# Mutations at the interface of a minibinder and a Myxococcota acetamidase

The target was an acetamidase from Myxococcota, possibly a single domain of the protein. Its binding site consisted of an exposed strand edge and an adjoining, largely hydrophobic sheet surface, bordered by loops and charged residues.

Target sequence: MFQATLRQHYALEEVDLLVLEETYVGDVGPGDELTVALPDGTEAAFTVHDLAWGSAMNAHNPPLTLIVKGLKGAHPVAGAIVATPL

Starting design, a 64-residue minibinder: MKLKIEVEIEEEGDREHYFLRFEGDGGYMEFYFSLKDDASMELVYALMLIMLESFLRFLERKKQ

Backbone model:
């Protein structure tokens, strides 16, 4: 079970990057399927391809960026909820 | 501010593991990602810029 708030979205040629606020809860890994809320009230599904993360000696949650596939053309905005599907 | 960036790339099969360390006044952060060796440089650069921004936000928070 994973839930996060989107800070920023970058659409690249082959993947999308989802930079998450450090308030995320739960676990996520490569191969996981997640959804992100869109401004029109629908959700886009995508697959986590890889993770990029950081650490600092006193950070509570490591910074986390998802490298994802399957989001093609969807444009989630800052504040959108990224989560494990119900 | 003096900013020091160290990058280490380790190969494992068809993957490259990136270990980055950013050091500045007030602290440091370490970052990690691994990509297949055919990943585009666009992706590598985007991740590095995201990580630099994350580090600068970390330093700014420590001032407050």
């Amino acid at each position: 079970m994973f839930q996060a708030t989107l800070r920023q979205h970058y659409a690249l040629e082959e993947v999308d990057l989802l930079v998450l606020e450090e308030t995320y809860v739960g676990d996520v890994g490569p191969g996981d399927e997640l959804t992100v809320a869109l401004p029109d009230g629908t959700e886009a599904a995508f697959t986590v391809h890889d993770l990029a993360w950081g650490s600092a000696m006193n950070a509570h949650n490591p910074p986390l960026t998802l490298i994802v596939k399957g989001l093609k053309g969807a444009h989630p905005v800052a504040g959108a909820i990224v989560a494990t599907p119900l | 501010m003096k900013l020091k960036i160290e990058v280490e790339i380790e190969e494992e099969g068809d993957r490259e593991h990136y270990f980055l360390r950013f050091e500045g006044d007030g602290g440091y952060m370490e970052f990690y990602f691994s990509l297949k060796d055919d990943a585009s440089m666009e992706l590598v650069y985007a991740l590095m810029l995201i990580m630099l921004e994350s580090f600068l936000r970390f330093l700014e928070r420590k001032k407050q």

All structures and binding effects were predicted by computation, and none was measured.

In the starting model, the binder's third strand paired with the target backbone at W53 and S55, while its helix lay across target residues including Y10, L12, L17 and V19. Each mutant was made from the best design so far and compared with it, and mutations were carried forward only where stated.

## Y32H and L47E

Binder Y32, in the third strand, formed a backbone hydrogen bond with target W53 and rested against it, while L47, in the helix, contacted target L17 and I67. With both replaced, predicted binding was greatly reduced. The mutant could not be placed reliably on the target, leaving its contacts unknown. Burying a glutamate among hydrophobic side chains was a plausible cause, although Y32H may have contributed.

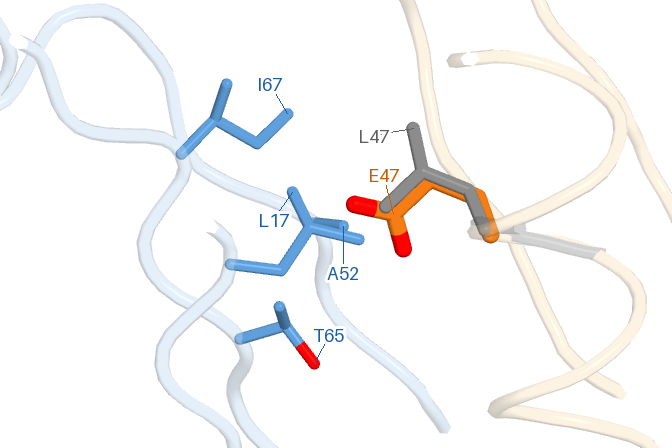
Binder mutation L47E, with the old side chain in gray, the new one in orange, and target L17, A52, T65 and I67 in blue. Only one of the repeated predictions is pictured each time, with dashes for its possible hydrogen bonds; the text follows the consensus of the predictions, so the two can differ.

## R15E

R15, in the binder's second strand, formed a salt bridge with target D50. The glutamate mutant underperformed in silico. E15 made no lasting contact with the target, and the likely cost was the loss of a complementary charge pair.

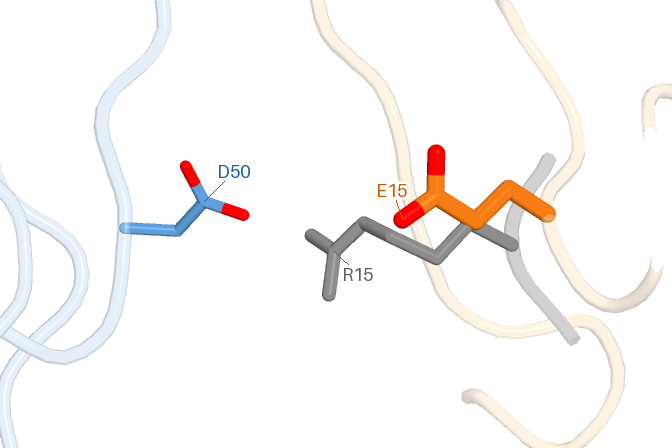
Binder mutation R15E, shown with target D50.

## R15H and M29H

Histidine replaced both binder R15, the partner of target D50, and M29, a third-strand residue lying against target P63. Together, the mutations were expected to hurt binding. H15 found no stable partner, and H29 contacted target A56 instead of P63. Histidine, being short and mostly uncharged, probably substituted poorly for arginine, but the two effects could not be separated.

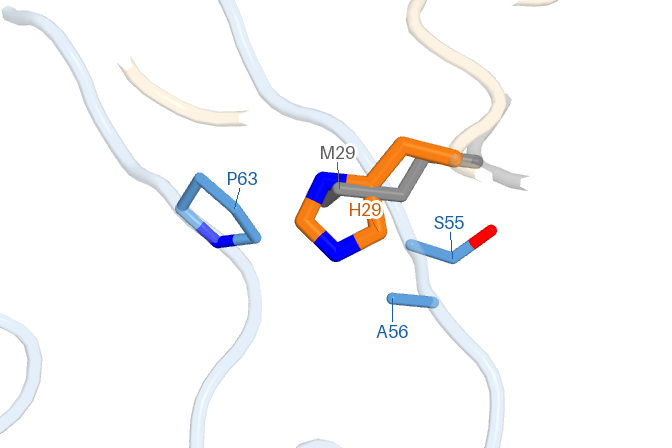
Binder mutation M29H, shown with target S55, A56 and P63.

## E30L

Binder E30 took part in the strand pairing through a backbone hydrogen bond with target S55. Leucine improved predicted binding, and this mutant became the best design so far. L30 kept the same backbone bond, so the contacts did not explain the gain. Leucine may have favored the extended conformation needed for pairing.

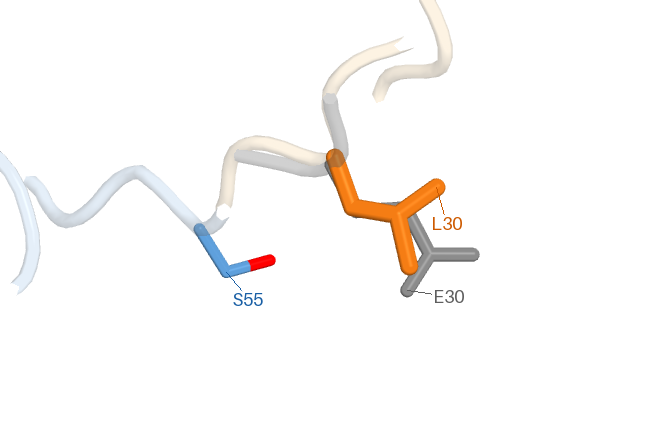
Binder mutation E30L, shown with target S55.

## F31M

In the binder's third strand, F31 lay over target G54. Predicted binding was reduced when methionine took its place. M31 still covered G54, and contacts appeared between binder Y32, M51 and S54 and target W53, A52 and P63, respectively. Glycine leaves the backbone exposed, and a broad aromatic ring probably covered this flat patch better than a flexible chain.

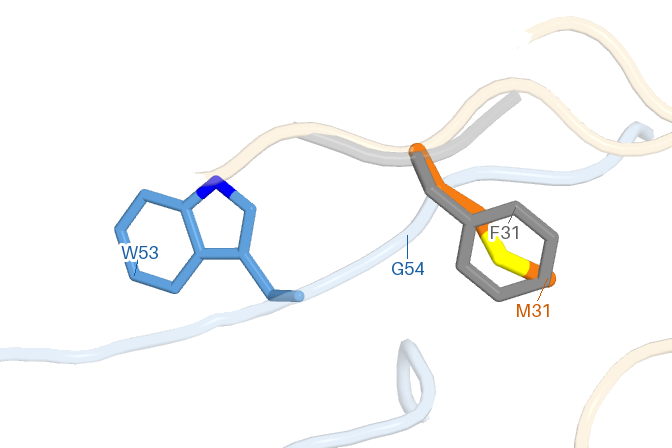
Binder mutation F31M, shown with target W53 and G54.

## F31A and F58Y

This mutant removed the ring of binder F31 from target G54 and added a hydroxyl to F58, a helix residue that only grazed target A56. It underperformed by a wide margin in silico. A31 scarcely reached target W53 and G54, whereas Y58 contacted A56 and hydrogen-bonded to the backbone of target M57. Binder Y28, M51 and S54 also gained contacts with target M57, A52 and P63, respectively. A gap left at position 31 seemed the likeliest cause, though this pair alone could not establish it.

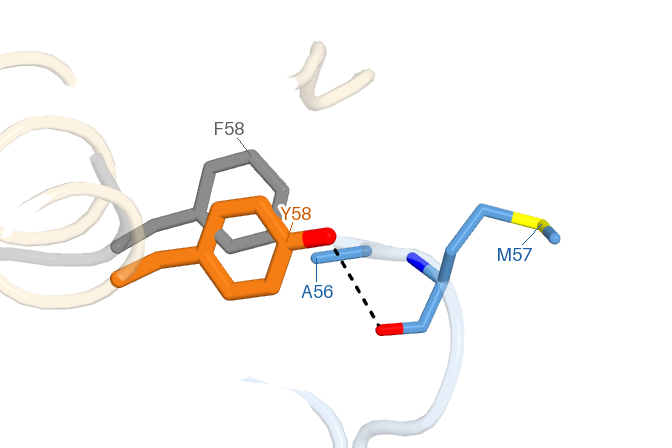
Binder mutation F58Y, shown with target A56 and M57.

## M29K and A46W

Binder M29 rested against target P63, and the small helix residue A46 against target L12. Introducing lysine and tryptophan sharply reduced predicted binding. K29 retained the P63 contact and bonded to the backbone of target S55, W46 touched target Y10 and L12, and binder M51 met target A52. Despite these added contacts, tryptophan may have crowded the helix, or lysine may have been costly to shield from water.

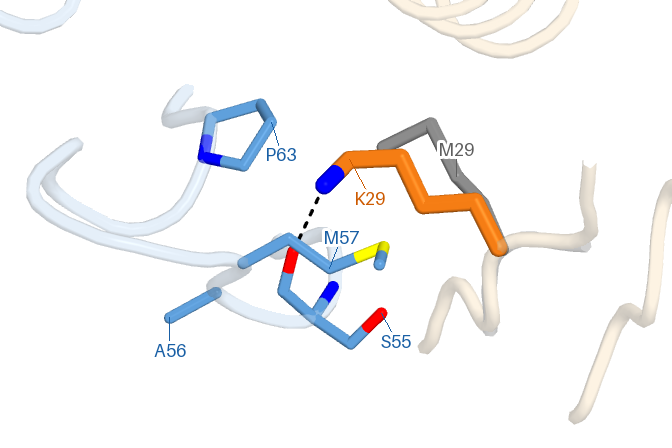
Binder mutation M29K, shown with target S55, A56, M57 and P63.

## F58Y

Binder F58, in marginal contact with target A56, was next mutated alone. Predicted binding was essentially unchanged, and Y58 held no consistent target contact. This tolerance pointed to F31A as the main source of the loss when the two were combined.

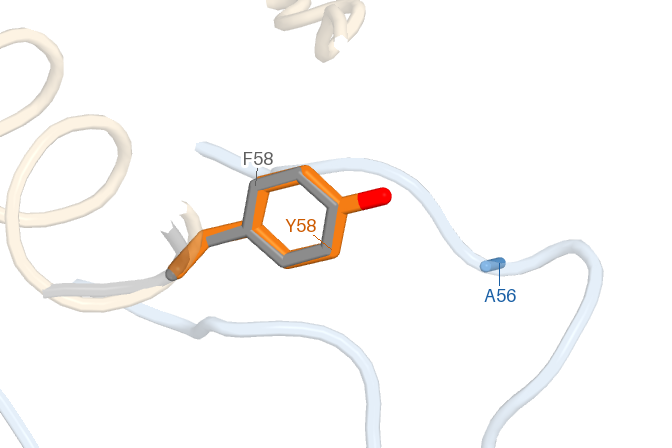
Binder mutation F58Y, shown with target A56.

## F33Y

F33, further along the binder's third strand, sat against target A52. Tyrosine here was expected to hurt binding. Y33 kept that contact, so the cause was not evident, but its hydroxyl may have been poorly accommodated in nonpolar surroundings.

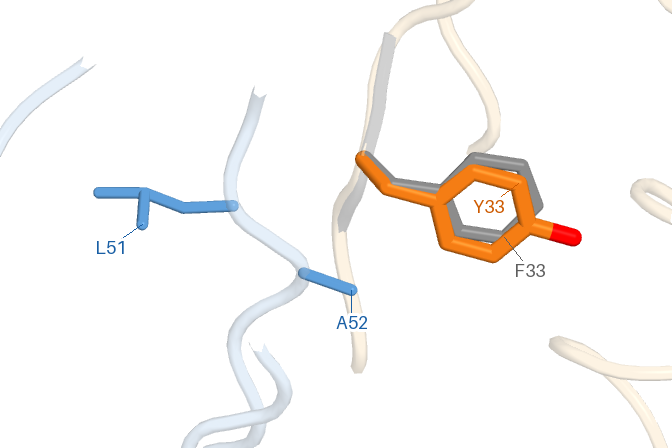
Binder mutation F33Y, shown with target L51 and A52.

## Y32L and I50D

Binder Y32 paired through its backbone with target W53, while I50, in the helix, nestled among target Y10, L17 and V19. The double mutant underperformed severely in silico. L32 preserved the backbone bond. Binder D50 kept V19 and hydrogen-bonded to target T65 but lost Y10 and L17, and binder S54 gained a hydrogen bond to target R7. These polar bonds probably could not repay the cost of a charge in the hydrophobic patch, although Y32L may have shared the blame.

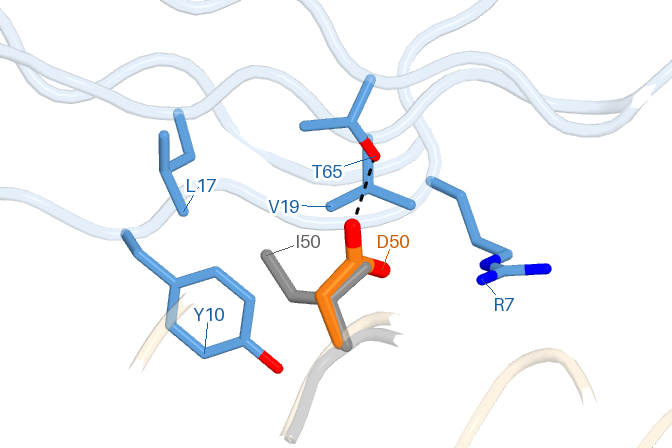
Binder mutation I50D, shown with target R7, Y10, L17, V19 and T65.

## R15Q and R61K

Two binder arginines were replaced: R15, which bridged to target D50, and R61, which bridged from the helix to target E22. The result was reduced predicted binding. K61 maintained its salt bridge, whereas Q15 had no persistent partner. Every replacement tried at position 15 had thus lost the D50 interaction, suggesting that a long, positive side chain mattered there.

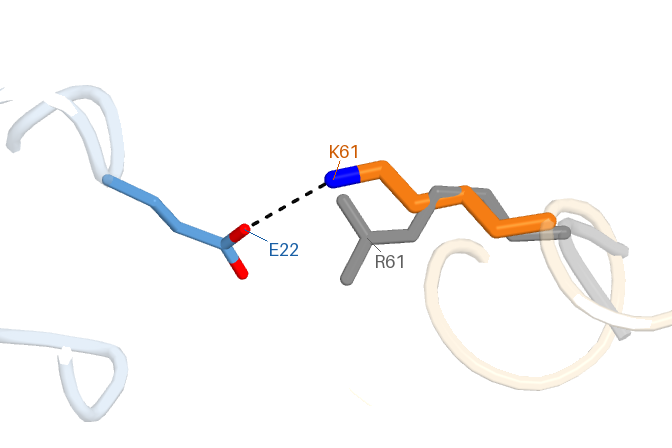
Binder mutation R61K, shown with target E22.

## G24A and S54D

G24, in the binder's second strand, had no regular target contact, and S54, in the helix, only brushed target P63. The mutant outperformed the best design so far in silico, and both mutations were carried forward alongside E30L. A24 remained out of contact, while D54 formed a salt bridge with target R7. That charge pair was the most visible explanation, but alanine might also have stabilized the binder's strand.

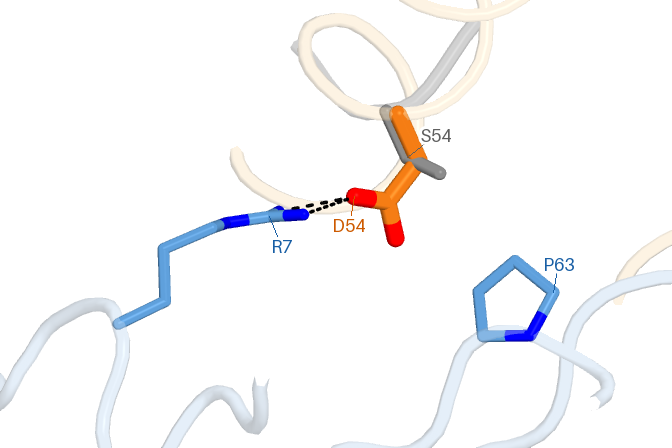
Binder mutation S54D, shown with target R7 and P63.

## E53Q and F58Y

In the binder helix, E53 made no sustained target contact, and F58 now lightly touched target M57. Mutating both left predicted binding about the same. Q53 hydrogen-bonded to target Y10 and Y58 settled against M57. These peripheral contacts perhaps offered little advantage over contact with water.

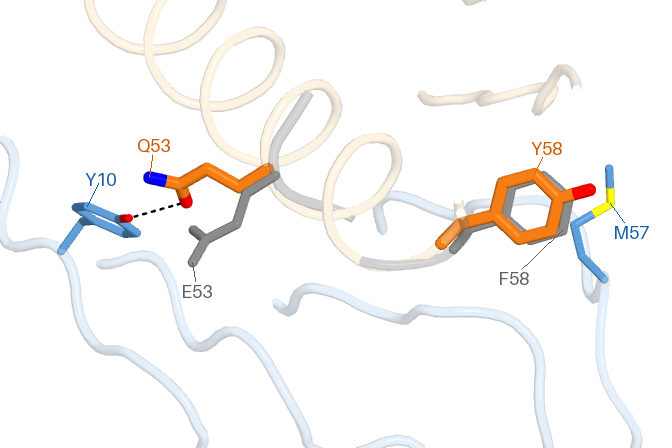
Binder mutations E53Q and F58Y, shown with target Y10 and M57.

## Y28W

Binder Y28, in the third strand, did not consistently engage the target. Enlarging it to tryptophan reduced predicted binding. W28 gained a contact with target M57, which did not account for the loss; the larger ring may have fitted the binder's own surface less well.

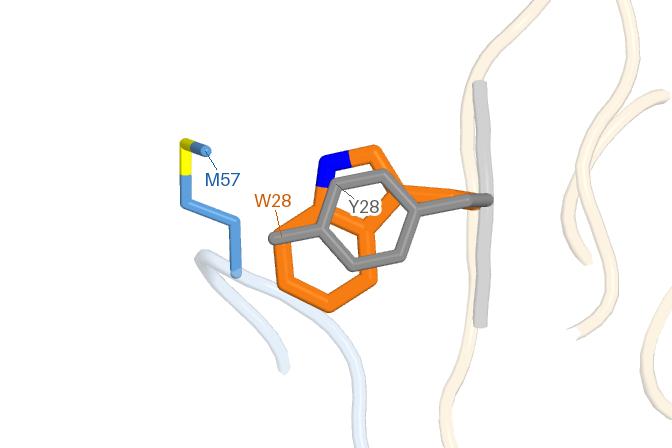
Binder mutation Y28W, shown with target M57.

## L30Q and R57E

Binder L30 bonded through its backbone to target S55, and R57, in the helix, lay against target R7 despite their like charges. The two mutations were expected to hurt binding considerably. Q30 kept the backbone bonds, but E57 hardly reached R7. Binder M29 also lost target P63, and R61 lost its bridge to target E22. Glutamine may have undone the benefit of leucine, or the shorter glutamate may have sacrificed useful packing while adding negative charge near binder D54.

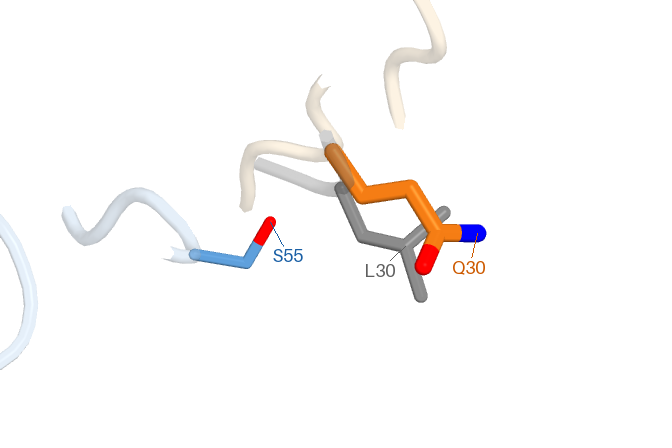
Binder mutation L30Q, shown with target S55.

## E42R and F58Y

E42, early in the binder helix, contacted target L12 and bonded to the backbone of target E13, close to that residue's negative charge. Binder F58 skimmed target M57. With both mutated, predicted binding showed no clear change. R42 retained only a faint contact with L12, Y58 leaned on M57, and binder D54 gained contact with target P63. Relief of charge repulsion may have offset the lost interactions.

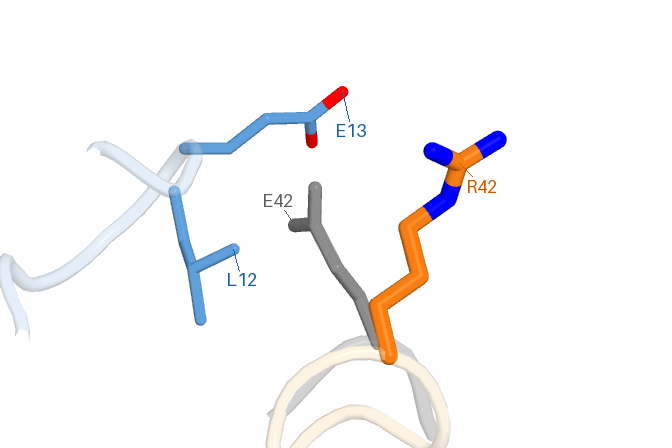
Binder mutation E42R, shown with target L12 and E13.

## F58Y with G24A, E30L and S54D in place

Binder F58, at the fringe of target M57, was again the only residue mutated. The change was expected neither to help nor to hurt. Y58 made the same glancing contact, consistent with a position indifferent to the added hydroxyl.

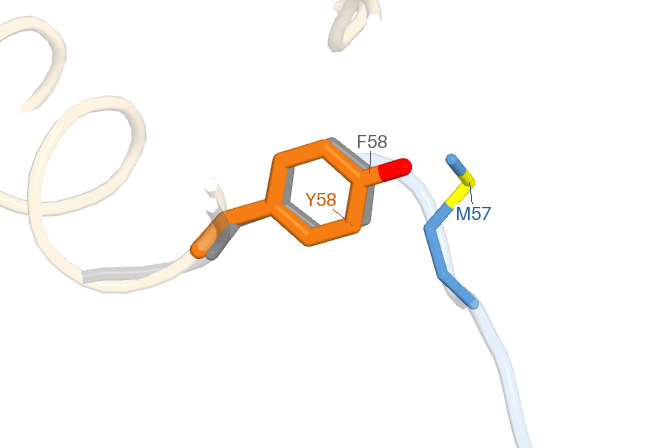
Binder mutation F58Y, shown with target M57.

## G24A, E30L and S54D together

The best design overall carried G24A, E30L and S54D, and it far outperformed the starting design in silico, with a confidently predicted interface.

Final design: MKLKIEVEIEEEGDREHYFLRFEADGGYMLFYFSLKDDASMELVYALMLIMLEDFLRFLERKKQ

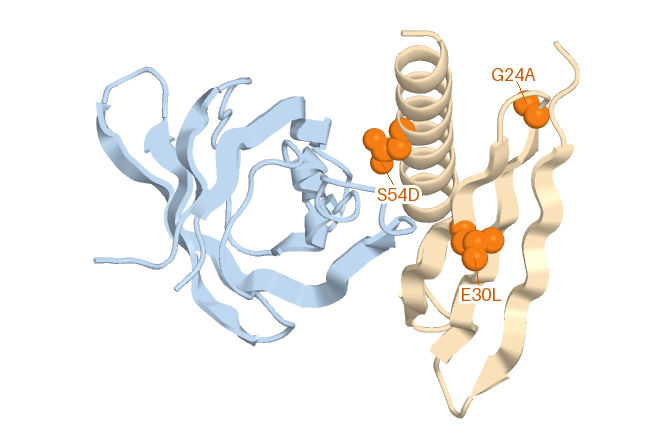
The final complex, with the target in pale blue, the binder in pale orange and the side chains that differ from the start as orange spheres.

The predictions favored a binder that paired a strand with target W53 and S55 through the backbone of positions 32 and 30. Along that strand, they preferred leucine at 30 and phenylalanine at 31 and 33, over target G54 and A52, and retained methionine at 29 against target P63. On the binder helix, L43, A46, L47 and I50 covered the hydrophobic surface around target L12, L17 and V19. Double mutants suggested, without isolating the effects, that 46 should stay small and that 47 and 50 should stay nonpolar.

Around this core, the favored design placed binder R15 against target D50, D54 against target R7 and R61 against target E22, with the clearest evidence supporting R15. Binder positions 42, 53 and 58 appeared tolerant of the substitutions tried. The predictions argued against acids in the hydrophobic patch, loss of the ring at 31, a hydroxyl at 33 and tryptophan at 28. They also cautioned against assuming that an extra contact, or the reversal of an apparently repulsive charge, would improve a design.